# Mutating a minibinder against a YCII-related domain-containing protein

The target is a YCII-related domain-containing protein from Sporidiobolaceae.

Target sequence: MLSLARPLARTSGLCLAQPARLSRRFPTSPVLRSFSMSASSAQKHNPWAEQLPKPADQLNSYLASLPDFAEGSKRMSIRPKHLEHAAEGFKLGWIVQAGATFADDSRTQMTGSWFLLREESLEKARARLAQDVYATDGAWDMSRATITPVAIAKH

Starting binder: GEEETLSMIWATLFPLVEKYGPRESFEQFFEATFERLKGKVGMSEEELRALMEENREAMENFRRFMLAS

Backbone model:
């Protein structure tokens, strides 16, 4: 009675209108060899969805600064996929916190990302970030990235 | 068990934050997620709430991330 969450009336078309039928519209026959409909590697290669190698509190912590390309960064077009992938990172514990960086206090122009992430080593932290769609698809300029081991204070 | 339920929690939370993030408080998303899953997962309401509480900080951080990323 308190929540007007009568979601069924509103969500009928929204949440689960996943027509499973699309998978059959593209034949899986070898005849379509050059029609690479199986871009599943790009979609399934979410570095944040991999299983943690050990409990998160036994991993090291790293603070990363990930500047966008100053010109032609594709951040906005990639962002929906980045958010979807990153959700797994928060869920599994790879990502502790993250956000955008901005040019100034108006916060109207994003200039990159910062990440507080868990990993086994600095080299592995850089390798994981380099697999993020922001890195592979043209948002982050990884040549300007910085990654620093940090301690996370607890209250 | 808990892994499946945790995935359902996040699958429920993500669209709520995506569509309503600036308009609603985190507590509203937390409660809406609980209400949508209670009785639909293989654990009691108390166990579900405990699992959600265990993951509260990650969910809050994700909401902030979505709103400023």
């Amino acid at each position: 009675m308190l929540s007007l969450a009568r979601p069924l009336a509103r969500t009928s078309g929204l949440c689960l209108a996943q027509p499973a039928r699309l998978s059959r519209r593209f034949p899986t026959s070898p005849v379509l060899r050059s029609f690479s409909m199986s871009a599943s590697s790009a979609q399934k290669h979410n570095p944040w969805a991999e299983q943690l190698p050990k409990p998160a509190d036994q991993l090291n912590s790293y603070l990363a600064s990930l500047p966008d390309f100053a010109e032609g960064s594709k951040r906005m077009s990639i962002r929906p996929k980045h958010l979807e992938h990153a959700a797994e990172g928060f869920k599994l514990g790879w990502i502790v916190q993250a956000g955008a960086t901005f040019a100034d206090d108006s916060r109207t122009q994003m200039t990159g990302s910062w990440f507080l992430l868990r990993e086994e080593s600095l080299e592995k932290a850089r390798a994981r970030l380099a697999q993020d769609v922001y890195a592979t698809d043209g948002a982050w300029d990884m040549s300007r990235a910085t990654i620093t081991p940090v301690a996370i204070a607890k209250h | 068990g808990e892994e499946e339920t945790l995935s359902m929690i996040w699958a429920t939370l993500f669209p709520l934050v995506e569509k309503y993030g600036p308009r609603e408080s985190f507590e509203q998303f937390f409660e809406a997620t609980f209400e949508r899953l209670k009785g639909k997962v293989g654990m009691s309401e108390e166990e579900l709430r405990a699992l959600m509480e265990e993951n509260r900080e990650a969910m809050e951080n994700f909401r902030r991330f979505m709103l400023a990323s």

Every structure and outcome here comes from computation, and none has been measured in the laboratory.

## Helix 1 and the target's helix

How should the mutant with binder phenylalanine 14 to tyrosine and glutamate 24 to lysine rank against the starting design, our first reference? Above it, in predicted binding. Phe14 packs against the target's Glu84 and Ala87. In a new pose, Tyr14 keeps these, reaches Leu83 and hydrogen-bonds to the Glu84 backbone. Loop position 24 has no lasting contact either way, so the tyrosine is the likelier cause, though it is not isolated. Both mutations carry forward into the new reference.

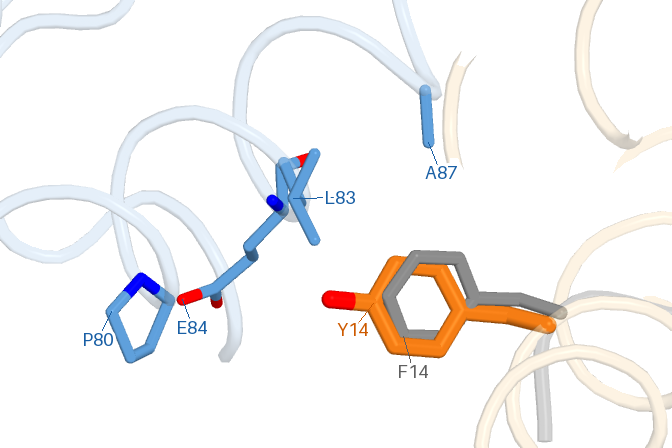
Phenylalanine 14 to tyrosine near target Pro80, Leu83, Glu84 and Ala87, with the old side chain gray, the new one orange and the target's residues blue. The close-ups each come from a single predicted structure, whose polar contacts are dashed; a bond that most other predictions lack is treated as absent in the text.

## Around the target's Phe90

Are serine 7 to aspartate and phenylalanine 65 to leucine a good idea for binding? A bad idea: predicted binding drops sharply, and no reliable pose emerges. In the reference, Ser7 hydrogen-bonds to the target's Lys91, while Phe65 in helix 3 rests against its Leu83, Ala86, Phe90 and Ala98. Leucine may fill that hydrophobic site poorly, but the aspartate could also contribute.

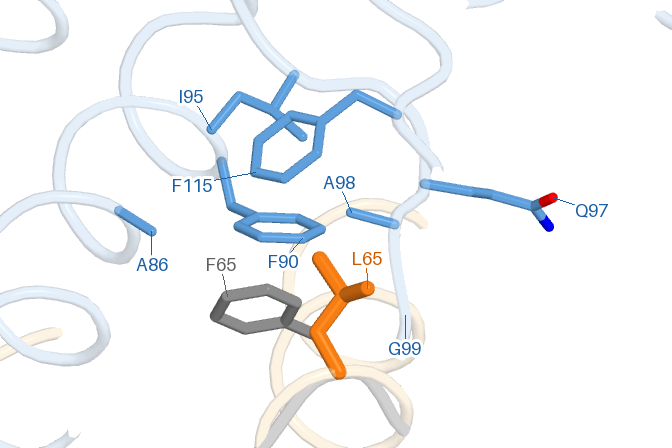
Phenylalanine 65 to leucine, overlaid on the reference pose, near target Ala86, Phe90 and Ala98.

What's the verdict on tryptophan 10 to phenylalanine with proline 15 to asparagine? Unfavourable, with weaker predicted binding. Like Trp10, Phe10 lies against the target's Phe90 and Lys91, and position 15 stays clear of the interface. The pose shifts, however, and the binder's Tyr14 loses the target's Ala87. The contacts do not reveal which mutation is responsible.

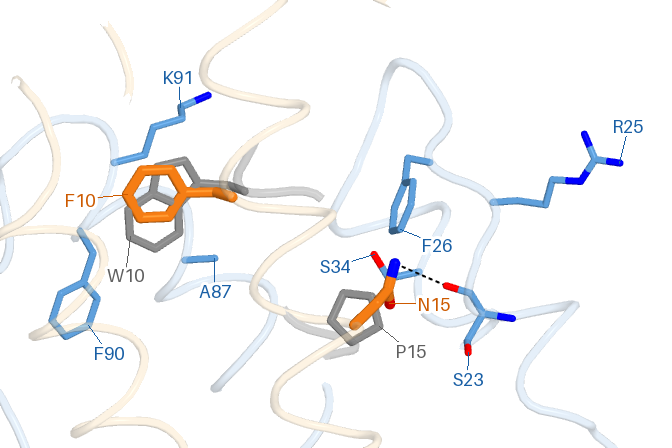
Tryptophan 10 to phenylalanine and proline 15 to asparagine, with the old binder overlaid on the new pose, near target Ala87, Phe90 and Lys91.

Is glutamate 57 to tyrosine with phenylalanine 65 to leucine an improvement or a regression? A large predicted regression, with no dependable pose. Glu57 has no regular partner on the target, so suspicion falls again on replacing the broad Phe65 ring with a smaller, branched side chain.

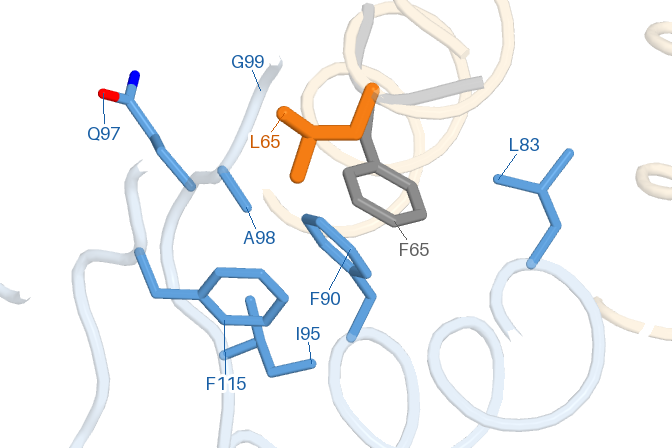
Phenylalanine 65 to leucine, overlaid on the reference pose, near target Leu83, Phe90 and Ala98.

Where should tryptophan 10 to histidine with arginine 64 to tyrosine rank? Far below the reference in predicted binding, and the placement becomes uncertain. Trp10 covers the target's Phe90 and Lys91, whereas Arg64 only grazes its Gln97. Histidine is smaller and more polar than tryptophan and may cover that patch less well, although the tyrosine cannot be cleared.

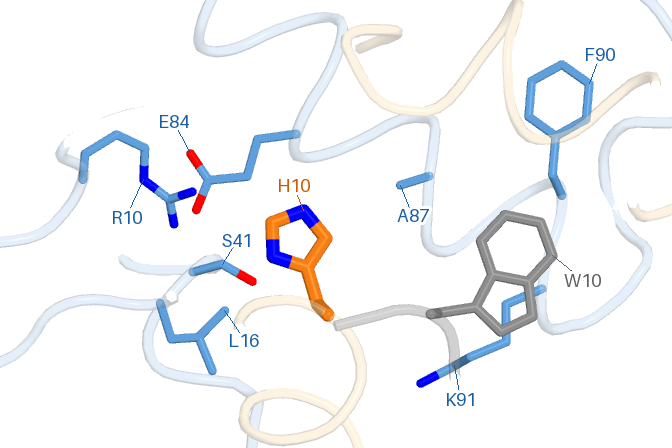
Tryptophan 10 to histidine, overlaid on the reference pose, near target Ala87, Phe90 and Lys91.

## The binder's C-terminal end and helix 1

Good idea or bad idea: glutamate 18 to histidine and serine 69 to phenylalanine? A bad idea, as predicted binding falls steeply and no convincing complex forms. Glu18 makes no lasting contact, but the terminal Ser69 hydrogen-bonds through its backbone to the target's Arg79. Phenylalanine has the same backbone, so any harm it does may come from fitting in a bulky, nonpolar ring.

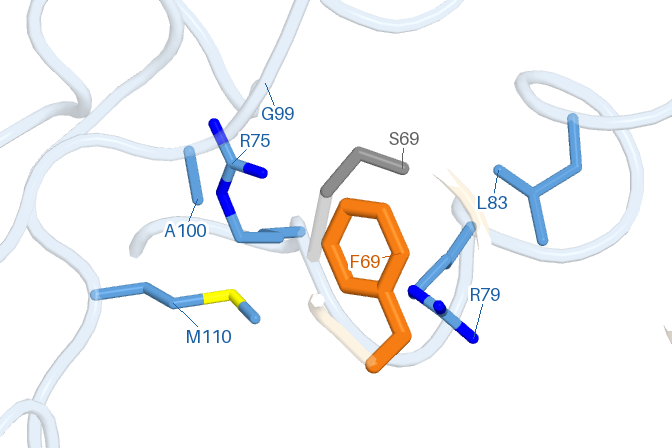
Serine 69 to phenylalanine, overlaid on the reference pose, near target Arg75, Arg79 and Met110.

What is the verdict on arginine 64 to histidine and alanine 68 to proline? Strongly unfavourable for predicted binding. The binder sits differently, losing both Arg64's light touch on the target's Gln97 and Ala68's backbone-to-backbone hydrogen bond with its Ala100. Proline has no amide hydrogen to donate and disrupts helices, which makes it the more plausible cause.

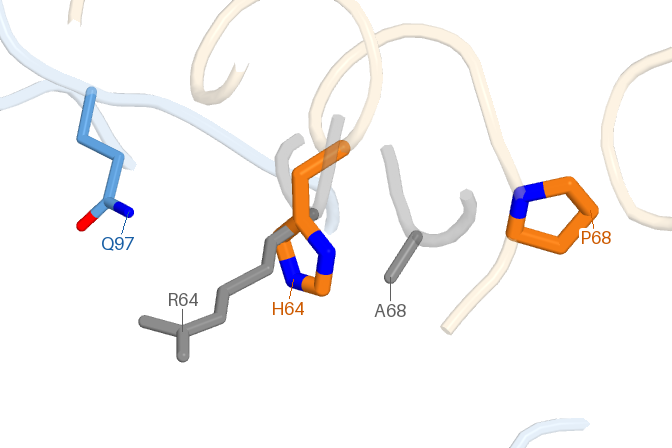
Alanine 68 to proline and arginine 64 to histidine, with target Gln97.

Does tryptophan 10 to phenylalanine with tyrosine 14 to phenylalanine bring an improvement or a regression? Neither; predicted binding is about on par. In a different pose, Phe10 still meets the target's Phe90 and Lys91. Phe14 keeps Leu83 and Glu84 but gives up Ala87 and the hydrogen bond. Phenylalanine can therefore serve at both positions, which cautions against crediting the earlier gain to that bond alone. The reference keeps Trp10 and Tyr14.

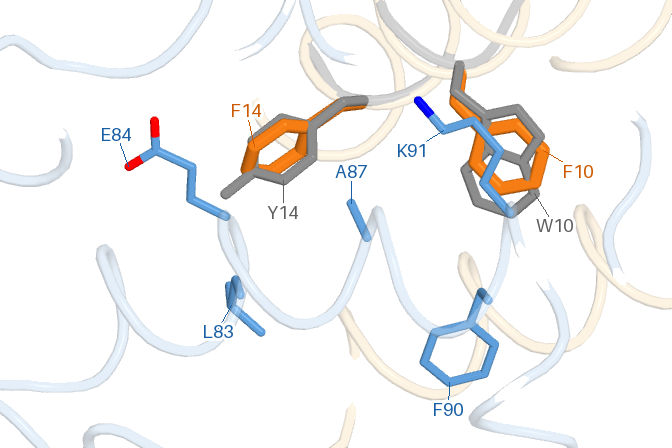
Tyrosine 14 and tryptophan 10 to phenylalanine, with the old binder overlaid on the new pose, near target Leu83, Glu84, Phe90 and Lys91.

How should glutamate 18 to glutamine with phenylalanine 65 to glutamine rank? Far below the reference in predicted binding, without a trustworthy pose. Glu18 has no stable contact to lose. At position 65, a flexible amide replaces the ring between the target's Leu83, Phe90 and Ala98, and probably suits those nonpolar neighbours poorly.

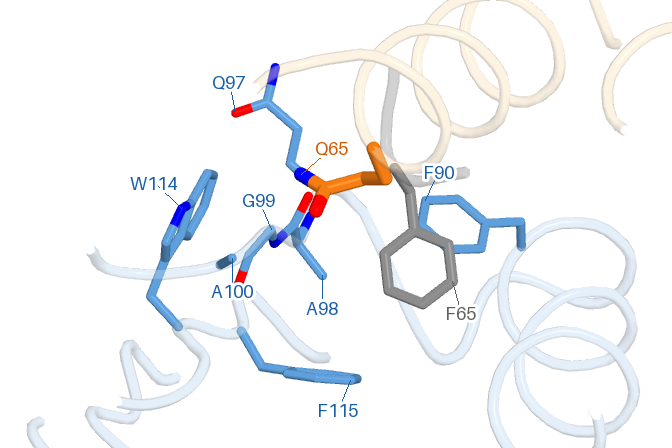
Phenylalanine 65 to glutamine, overlaid on the reference pose, near target Phe90, Ala98 and Phe115.

Is it a good idea to mutate tyrosine 14 to phenylalanine and serine 69 to leucine? No; predicted binding plunges, and the binder has no settled position. Phe14 lacks the hydroxyl of Tyr14, but it has already been tolerated in another pairing. That points toward Leu69, another larger, hydrophobic replacement for the serine beside the target's Arg79.

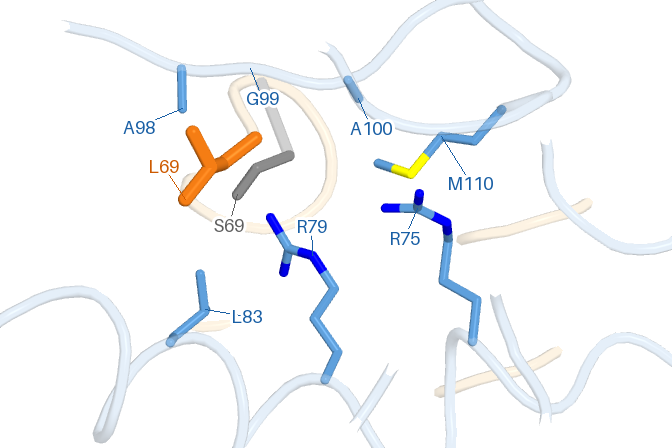
Serine 69 to leucine near target Arg75, Arg79, Leu83 and Met110.

## Helix 3 beside the target's strand and helix

What's the verdict on lysine 19 to leucine and asparagine 61 to phenylalanine? Unfavourable, with much weaker predicted binding and no reliable pose. Lys19 lacks a regular target contact. Asn61 packs against the target's Phe90 and Gln97 and hydrogen-bonds to Gln97 and the Val96 backbone. A phenyl ring cannot supply those bonds, which probably accounts for the loss.

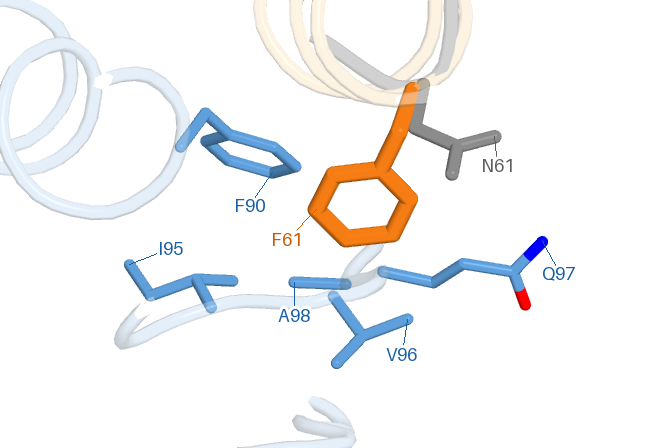
Asparagine 61 to phenylalanine, overlaid on the reference pose, near target Phe90, Val96 and Gln97.

Is phenylalanine 62 to tryptophan with methionine 66 to glutamine an improvement or a regression? A severe predicted regression that leaves the pose in doubt. Phe62 fits against the target's Ala87 and Phe90, and Met66's backbone hydrogen-bonds to its Arg79. Tryptophan may be too large here, or glutamine may unsettle the end of the helix; this mutant cannot separate the two.

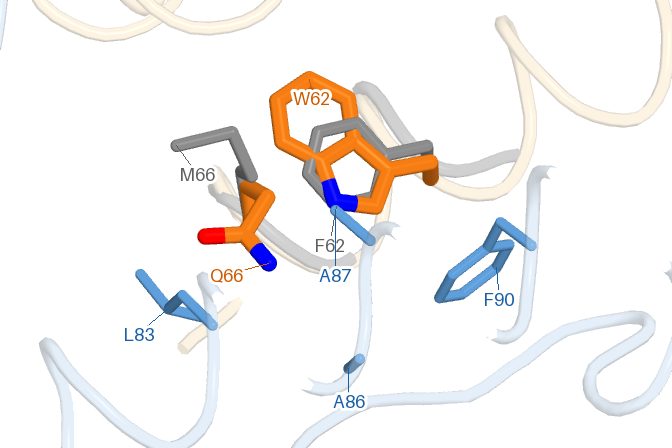
Phenylalanine 62 to tryptophan and methionine 66 to glutamine, overlaid on the reference pose, near target Leu83, Ala87 and Phe90.

Where does asparagine 61 to aspartate with phenylalanine 65 to leucine rank? Far below the reference in predicted binding, with no credible pose. Aspartate has asparagine's shape but lacks its hydrogen-bond donor, and brings a negative charge toward the target's Val96 backbone. Yet Leu65 has accompanied large losses with other partners, so the aspartate's share is unknown.

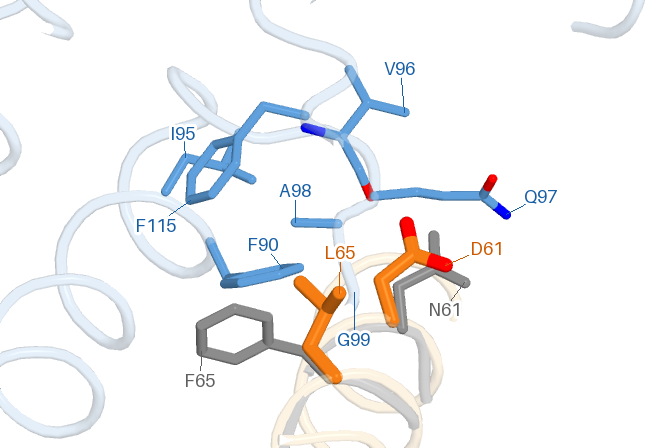
Phenylalanine 65 to leucine and asparagine 61 to aspartate, overlaid on the reference pose, near target Phe90, Val96, Gln97 and Ala98.

## The edges and centre of the interface

Are proline 15 to leucine and serine 69 to tyrosine a good idea or a bad one? A bad one: predicted binding drops heavily, and no clear pose remains. Pro15 has no lasting target contact, though replacing it could reshape helix 1. Tyr69 follows phenylalanine and leucine, reinforcing the suspicion that bulk is unwelcome beside the target's Arg79.

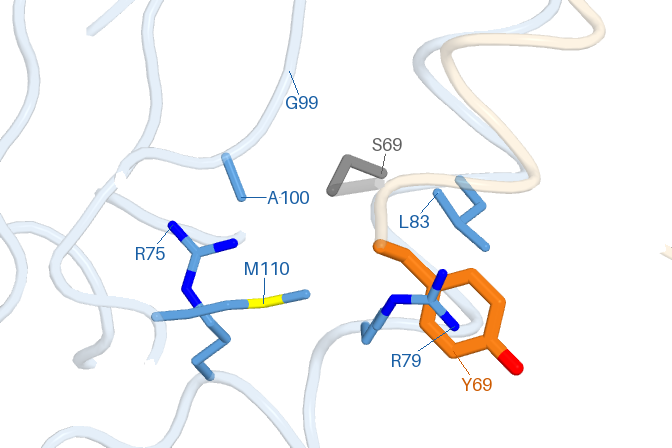
Serine 69 to tyrosine, overlaid on the reference pose, near target Arg75, Arg79 and Met110.

What is the verdict on proline 15 to asparagine and glutamate 18 to aspartate? Neutral; predicted binding is about unchanged. Neither position holds a contact before or after. The pose shifts, parting binder Leu6 from target Lys91 and binder Tyr14 from target Ala87, at no evident cost. Asn15 is thus not always harmful, and the reference stays as it is.

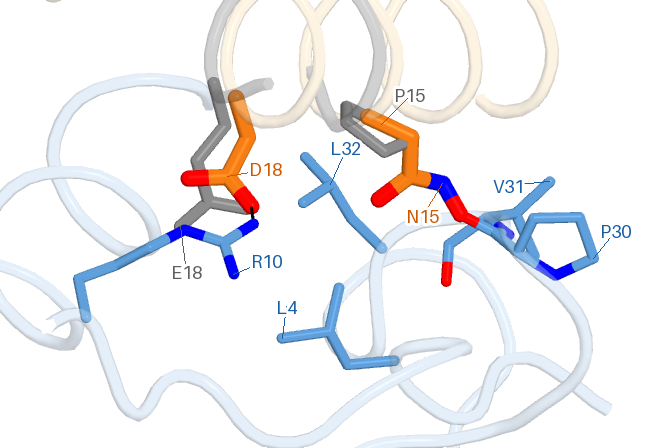
Proline 15 to asparagine and glutamate 18 to aspartate, with the old binder overlaid on the new pose, near target Pro30, Val31 and Leu32.

Is alanine 11 to glutamate with phenylalanine 65 to tyrosine an improvement or a regression? An improvement in predicted binding. In a changed pose, Tyr65 keeps the target's Leu83, Phe90 and Ala98, leaves Ala86, and adds packing with His82, Gly99 and Phe115. It also hydrogen-bonds to His82. Ala11 has no regular contact and Glu11 merely brushes the target's Phe26, so the gain probably comes from keeping the ring at position 65 while adding a hydroxyl with a partner. Both mutations carry forward.

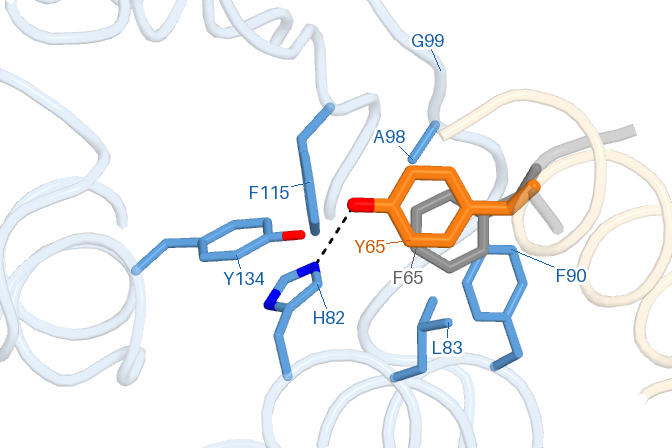
Phenylalanine 65 to tyrosine near target His82, Leu83, Phe90, Ala98, Gly99 and Phe115.

## What this target wants

This mutant is the best overall, combining Glu11, Tyr14, Lys24 and Tyr65. It is predicted to bind far better than the starting design, and its modelled interface is confident.

Final binder: GEEETLSMIWETLYPLVEKYGPRKSFEQFFEATFERLKGKVGMSEEELRALMEENREAMENFRRYMLAS

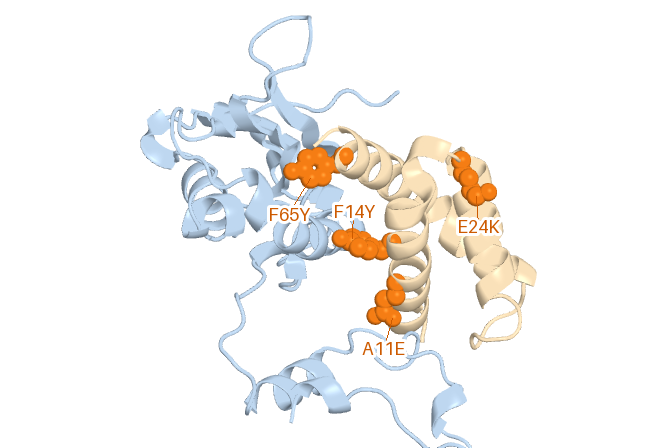
The whole final complex, with the target pale blue, the binder pale orange and the side chains that differ from the start as orange spheres.

The predictions favour aromatic side chains along the target's helix from His82 to Lys91 and on the neighbouring strand. Binder position 65 appears to need a ring, preferably tyrosine, which reaches the target's His82. Tryptophan at 10 covers the target's Phe90 and Lys91, and tyrosine at 14 meets its Leu83, Glu84 and Ala87, although phenylalanine at both together does about as well. Phe62 completes the packing on the target's Ala87 and Phe90.

Around this core, the predictions favour keeping the binder's Ser7 by the target's Lys91, Asn61 by its Val96 backbone, and a small terminal Ser69, whose backbone joins that of Met66 in bonding to the target's Arg79.

They argue against leucine or glutamine at binder position 65, bulky residues at 69, proline at 68, histidine at 10, tryptophan at 62, and phenylalanine or aspartate at 61. Because every mutation comes paired with another, these are inferences, firmest at positions 65 and 69, where the pattern repeats.